A phenylalanine on a helix of the target, a bacterial DUF6922 domain-containing protein, sits in the middle of the site considered here, with hydrophobic neighbours close by and charged residues farther out.

Target sequence: MTETLLPESLKKYFWDCDFKHLSMKNYAFFICERILNYGDIPSLHWLFTQIDRTFLTEVIINSKNLNDKTRNYWNLILYEP

Starting minibinder, 69 residues: MSKIYEAIALGKALVKEPSEEAEKEFYEMLMEIFKEYEDDDDEEVQRKKAILTSLMFRLIEKKRELAAQ

Backbone model:
Amino acid sequence: MTETLLPESLKKYFWDCDFKHLSMKNYAFFICERILNYGDIPSLHWLFTQIDRTFLTEVIINSKNLNDKTRNYWNLILYEP
Amino acid sequence: MSKIYEAIALGKALVKEPSEEAEKEFYEMLMEIFKEYEDDDDEEVQRKKAILTSLMFRLIEKKRELAAQ
């Protein structure tokens, strides 16, 4: 498993924590939730390079922090054949 | 409306056969579409945006598979 530091462009989505201590090694679920809720296309593109479908599915199904718009949006994607 | 359908067609083609120049065009189209429809609550628009996002994810998956060969 490779430690991945977050691009600086993501800092705006993490206003409530110490951005420089975030990494995909330790905070992947939290980071995924935040970008799914608030991310723009470049941020989502980056996220998708860091996770696989199994992890994305687990976050969408199990997260208690996705807003209704985000959950509905991503549920449509999970059911795409 | 026609730009959304163009982007879907391009994304589908890219998932079959990725191309660096076409990927740049697809990405630019996604950014334009998502900005234009940023706050649109229409169910059909939401469905189309979800399809486009899924195509982006599938393209990244496809490229990952090719890189592992």

That residue is target Phe48, and binder helix 3 covers it with Thr53, Met56, Phe57 and Ile60, while helix 2 lies against target Ile41 and His45. All the structures and effects on binding described here are computed predictions, and none has been measured in a laboratory.

Trial 1 applies A22G+Y27L+I51K+R64K to the starting design. In binder helix 2, Ala22 has no steady partner and Tyr27 rests on target His45. In helix 3, Ile51 grazes target Glu80, and Arg64 hydrogen-bonds to the target backbone at Phe48 and Ile51. The variant is superior by the score, and all four replacements carry forward. Leu27 and Lys64 preserve the old contacts, Lys64 adds target Thr49, and Lys51 forms a salt bridge with target Glu80. Binder Glu23 also gains a hydrogen bond to target His45. The new charge pair plausibly helps, though its effect is not isolated.

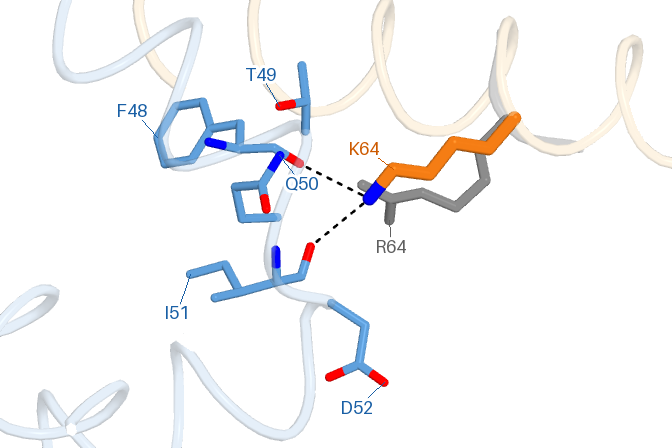
R64K beside target residues Phe48 to Asp52, with the old side chain gray, the new one orange and the target's residues blue. In every panel, a dashed line is a polar contact in that particular model; some don't hold up in repeat predictions, and the text doesn't count them.

Trial 2 makes F34L+A50L+I60N+K64L. Binder Phe34 touches target Ile41, Ala50 meets target Leu76, Ile60 covers target His45, Phe48 and Thr49, and Lys64 bonds to the target backbone. By the score, this is inferior to the best design so far. Leu50 reaches more of the target, but Asn60 keeps only Phe48, and the Leu64 side chain cannot donate hydrogen bonds. Those losses probably outweigh the added packing.

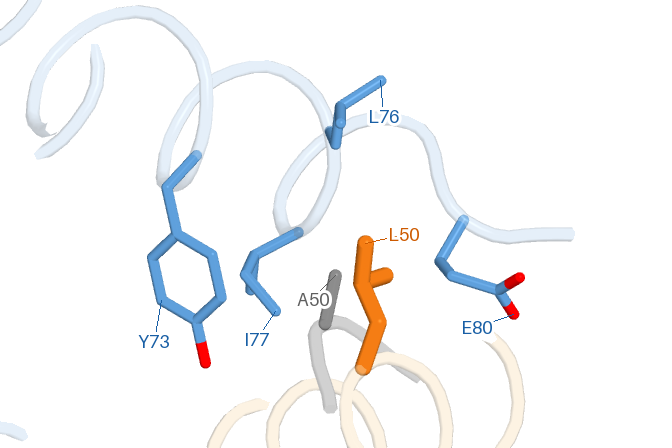
A50L with target Tyr73, Leu76, Ile77 and Glu80.

Trial 3, K49R+T53E+S54R+I60L, stays within helix 3. Binder Lys49 has a backbone hydrogen bond to target Tyr73, and Thr53 bonds to the same tyrosine while nestling against target Phe48, Trp74 and Ile77. Ser54 touches target Glu80, and Ile60 lies over Phe48. The result is inferior by the score. Leu60 keeps its predecessor's contacts and Arg54 takes over the salt bridge from Lys51, but both bonds to Tyr73 vanish, and Glu53 touches only target Leu44. A carboxylate likely suits this hydrophobic niche poorly.

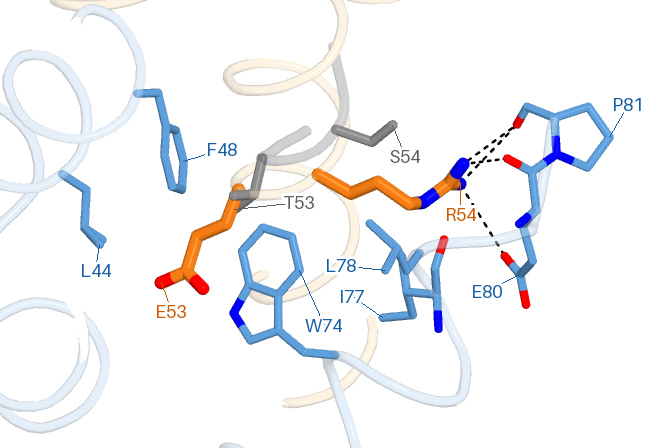
T53E+S54R among target Leu44, Phe48, Trp74, Ile77 and Glu80.

Trial 4 tries K49E+T53V+F57Y+E61D. Besides the two partners of target Tyr73, it changes binder Phe57, which lies against target Phe48, Asp52, Arg53 and Leu56, and binder Glu61, which pairs with that arginine. It too is inferior by the score. Val53 reproduces threonine's packing but has no hydroxyl for Tyr73, and Glu49 only brushes that ring. Tyr57 gains a bond to the target backbone yet leaves Asp52 and Leu56, while Asp61 loses the salt bridge. Any of these losses could contribute.

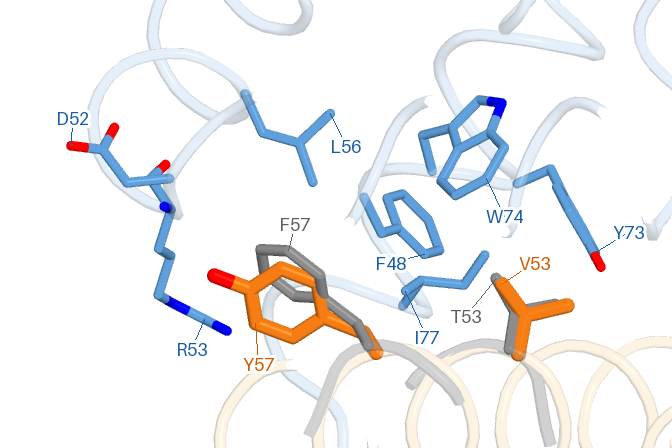
T53V+F57Y with target Phe48, Arg53, Leu56, Tyr73 and Trp74.

In trial 5, A50W+T53E replaces the binder's alanine beside target Leu76 and its threonine bonded to target Tyr73. The pair proves inferior by the score. Trp50 finds target Lys69 and Tyr73, but Glu53 again trades all of threonine's contacts for target Leu44. The repetition casts suspicion on glutamate, although the bulky tryptophan may share the blame.

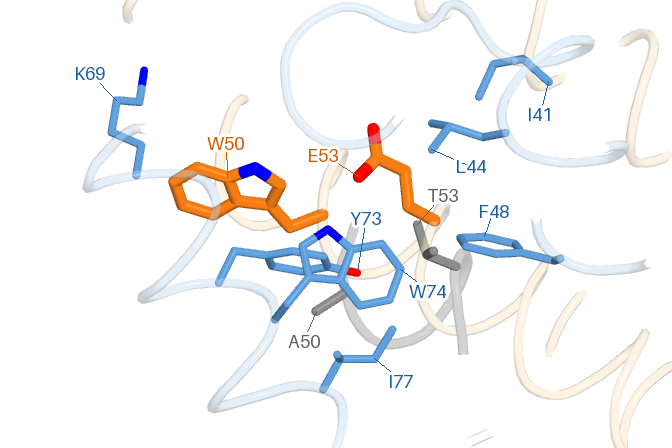
A50W+T53E near target Leu44, Phe48, Lys69 and Tyr73.

Trial 6 brings L27Y+F34V+A50Y+F57W, at binder positions that touch target His45, Ile41, Leu76 and the Phe48 patch, respectively. By the score the variant is inferior. Tyr27 hydrogen-bonds to His45, Tyr50 meets target Tyr73 and Ile77, and Trp57 adds target Ile51. However, binder Glu23 and Lys49 lose their hydrogen bonds, suggesting that larger rings can win contacts at their neighbours' expense.

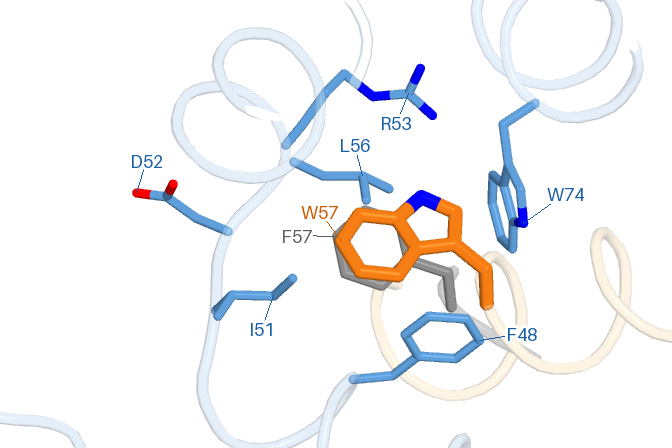
F57W against target Phe48, Ile51, Asp52, Arg53 and Leu56.

Trial 7 is D41Y+K49M+K51Y+F57W. Binder Asp41, in a loop, forms a salt bridge with target Lys69, as Lys51 does with target Glu80. Lys49 bonds to target Tyr73, and Phe57 covers the central patch. This combination is inferior by the score. Met49 and Trp57 retain the old contacts, but neither tyrosine can form a salt bridge, and the one from binder Glu61 disappears as well. Lost charge pairing is the likeliest explanation.

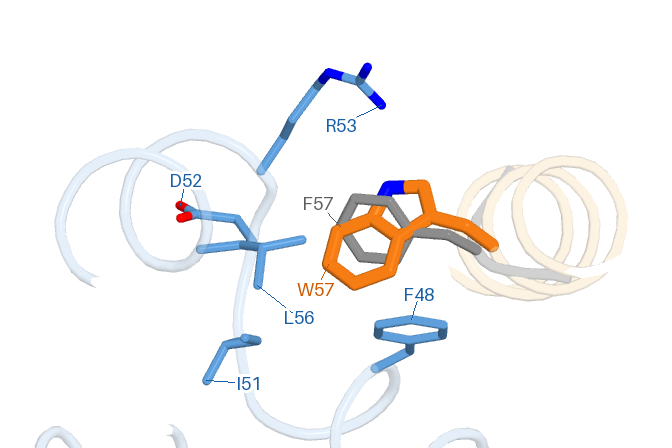
F57W and the surrounding target residues Phe48, Asp52, Arg53 and Leu56.

Trial 8 introduces S19R+E38A+Q46I+K48Y. Binder Ser19 and Glu38, in loops, and Lys48, in helix 3, have no lasting contact with the target, while Gln46 skims target Tyr73 and Leu76. The design is superior by the score, so these four replacements join the best design so far. The new residues engage the target no more than the old ones, and the contacts do not explain the gain.

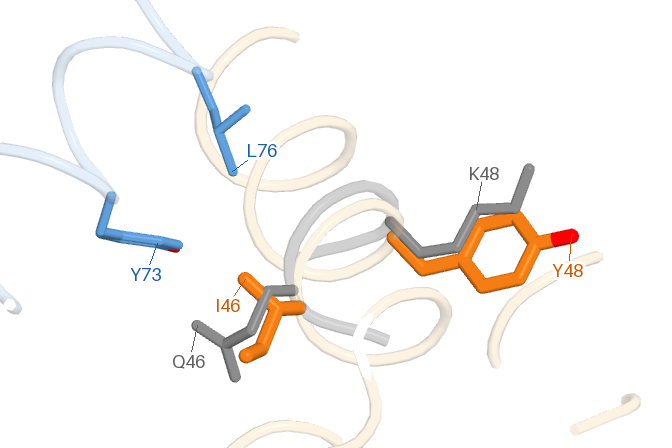
Q46I+K48Y with target Tyr73 and Leu76.

Trial 9 tests E23R+R47M+R58W+E61D. Binder Glu23 bonds to target His45, Arg47 has no steady partner, Arg58 bonds to the backbone of target Pro81, and Glu61 pairs with target Arg53. The outcome is far inferior by the score. Asp61 keeps the salt bridge this time, but Arg23 lets go of His45 and Trp58 merely leans on Pro81. The two missing hydrogen bonds, along with reduced packing on target Glu80, may account for the drop.

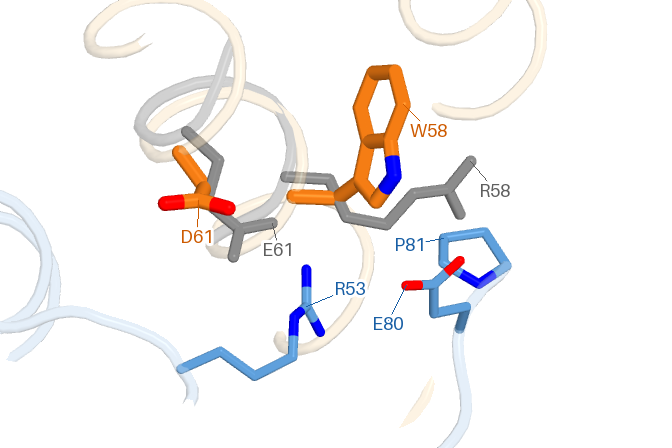
R58W+E61D beside target Arg53, Glu80 and Pro81.

Trial 10 makes M31L+I46F+T53L+S54I. Binder Met31 rests on target Ile41 and Pro42, Ile46 skims target Tyr73 and Leu76, Thr53 fills its niche beside Phe48, and Ser54 touches target Glu80. By the score this is far inferior. Leu31 keeps its contacts, Phe46 settles on target Lys69 and Tyr73, and Ile54 moves to target Trp74 and Ile77. Leu53, like glutamate earlier, touches only target Leu44. Because leucine is uncharged and valine keeps the packing, size and shape probably matter at this position.

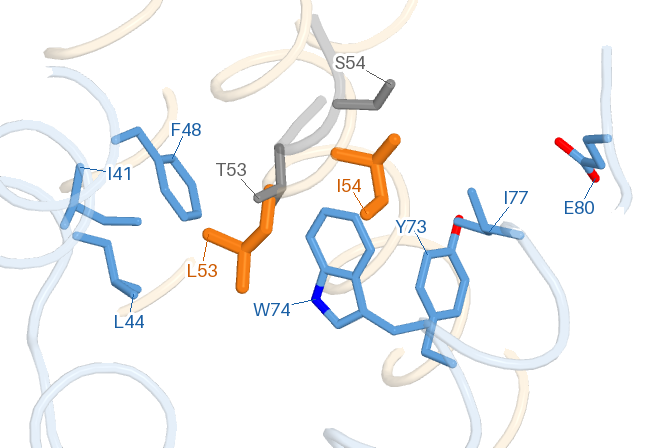
T53L+S54I among target Leu44, Phe48, Tyr73, Trp74 and Ile77.

Trial 11, I46R+S54I+F57Q+E61Y, alters the binder's peripheral Ile46, Ser54 beside target Glu80, Phe57 on target Phe48, Arg53 and Leu56, and Glu61 opposite that arginine. It is also far inferior by the score. Gln57 holds only Phe48, and Tyr61 exchanges the salt bridge for packing and a bond to the arginine's backbone. Giving up both an aromatic cover and a complementary charge around one target residue is probably costly.

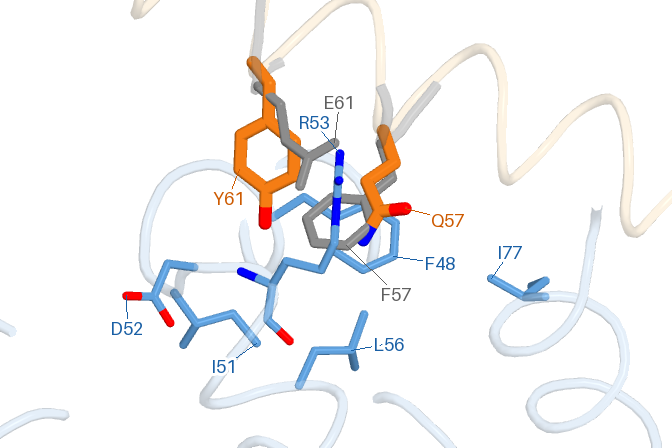
F57Q+E61Y with target Phe48, Asp52, Arg53 and Leu56.

Trial 12 applies I46M+K49H next to target Tyr73, which binder Ile46 grazes and Lys49 holds through a backbone hydrogen bond. The variant comes out inferior by the score. Met46 stays marginal, while His49 keeps the bond and adds packing on the tyrosine. These contacts offer no clear reason for the decline.

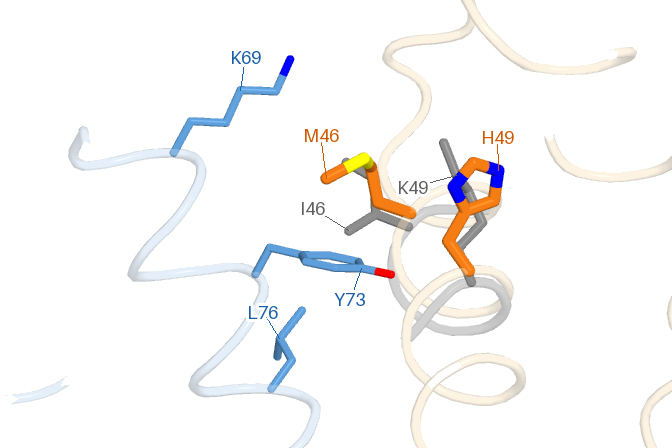
I46M+K49H near target Lys69, Tyr73 and Leu76.

Trial 13 combines F34Y+K51N+S54E+R58Y. Binder Phe34 sits on target Ile41, Lys51 and Ser54 meet target Glu80, and Arg58 bonds to target Pro81. The result is far inferior by the score, and the binder cannot be placed reliably, so its new contacts are unknown. One possibility is that removing two positive charges and adding a negative one disfavors approach to the target's acidic end.

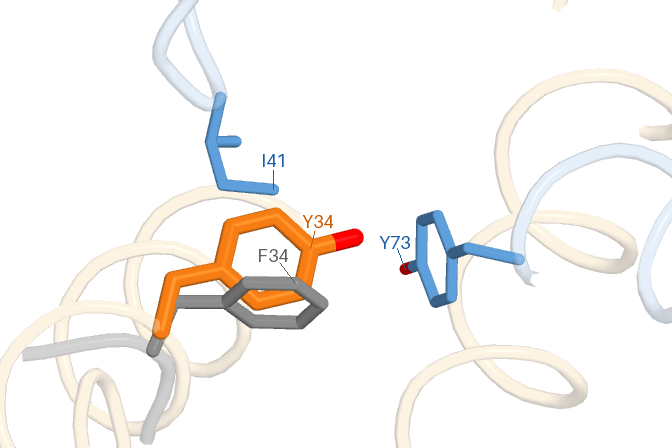
F34Y near target Ile41 and Tyr73, with the variant laid onto the earlier design's pose.

In trial 14, K49E+E61N replaces the binder lysine bonded to target Tyr73 and the glutamate paired with target Arg53. By the score, the pair is inferior. Glu49 scarcely reaches the tyrosine, and Asn61 has no steady partner. This echoes trial 4 with Thr53 and Phe57 intact, suggesting that at least one of these flanking interactions matters.

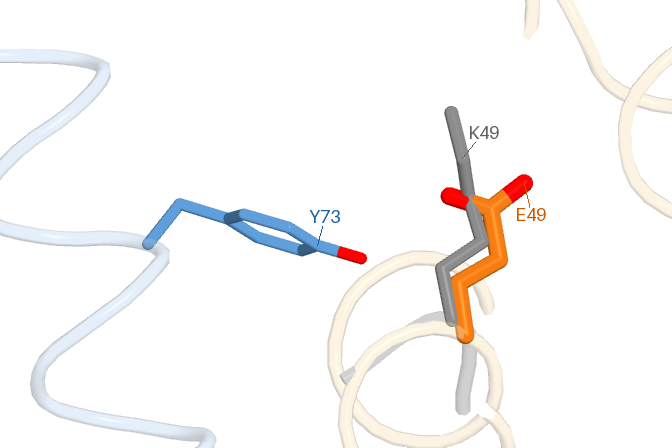
K49E beside target Tyr73.

Trial 15 tries L27R+L30V+I46L+K64F. Binder Leu27 and Leu30 touch target His45 and Ile41, respectively, Ile46 lies at the rim, and Lys64 bonds to the target backbone. This design is far inferior by the score. Arg27 and Val30 keep their partners, but binder Glu23 loses its bond to His45, and Phe64 retains only packing on target Thr49. As in trial 2, removing the donor at position 64 is a plausible cost.

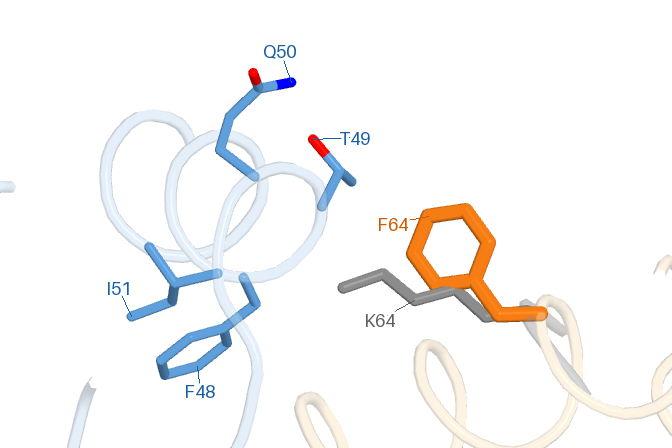
K64F with target Phe48, Thr49, Gln50 and Ile51.

Trial 16 makes D42S+I60M. Binder Asp42 is a loop residue without a steady target contact, and Ile60 lies on target His45, Phe48 and Thr49. The variant is superior by the score, and both replacements are kept. Ser42 remains unengaged, Met60 touches His45 and Phe48, and binder Lys49 gains packing on target Tyr73. Flexible methionine may fit the surface more comfortably, but the loop replacement could also be responsible.

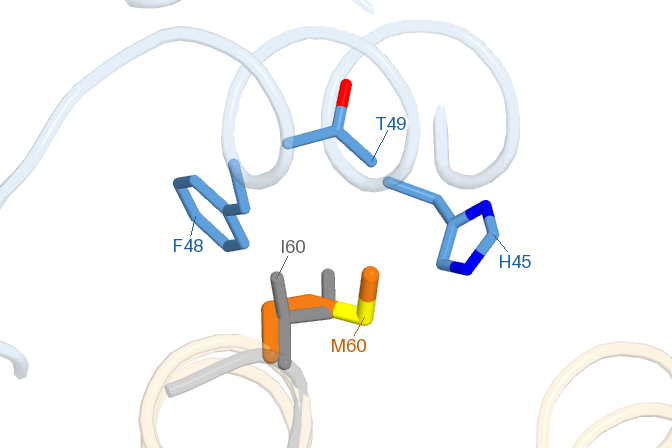
I60M against target His45, Phe48 and Thr49.

The design from trial 16 is the overall best, carrying S19R+A22G+Y27L+E38A+D42S+Q46I+K48Y+I51K+I60M+R64K. It is far superior to the start by the score, and its interface is predicted with confidence.

Final sequence: MSKIYEAIALGKALVKEPREEGEKEFLEMLMEIFKEYADDDSEEVIRYKAKLTSLMFRLMEKKKELAAQ

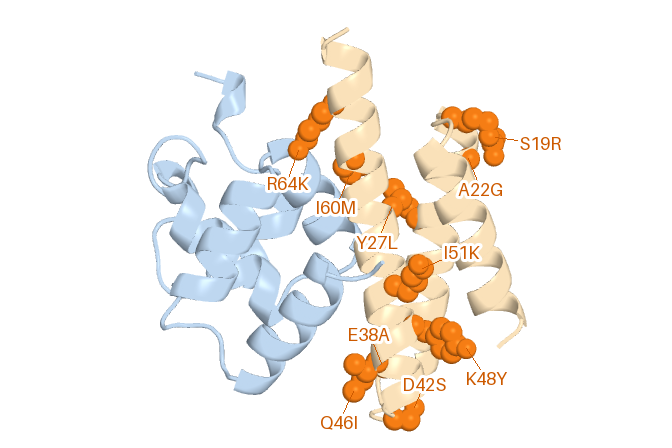
The whole final complex, with the target pale blue, the binder pale orange and the side chains that differ from the start as orange spheres.

Against this target, the predictions favor a helix that covers target Phe48 with mostly hydrophobic side chains: Met56, Phe57, a nonpolar residue such as methionine at 60, and the compact Thr53, which also hydrogen-bonds to target Tyr73. On the neighbouring binder helix, Leu30, Met31 and Phe34 surround target Ile41, while Leu27 and Glu23 meet target His45. Around this core, the favored designs place Lys51 opposite target Glu80, Glu61 opposite target Arg53, and a long hydrogen-bond donor such as Lys64 against the target backbone.

The predictions disfavor designs with longer side chains at binder position 53, polar amides at 57 or 60, nonpolar residues at 64, or broken salt bridges at the rim, and extra aromatic bulk brings no dependable benefit. Since the replacements come in groups, each of these preferences is an inference, best supported where the same loss of contact recurs in different trials.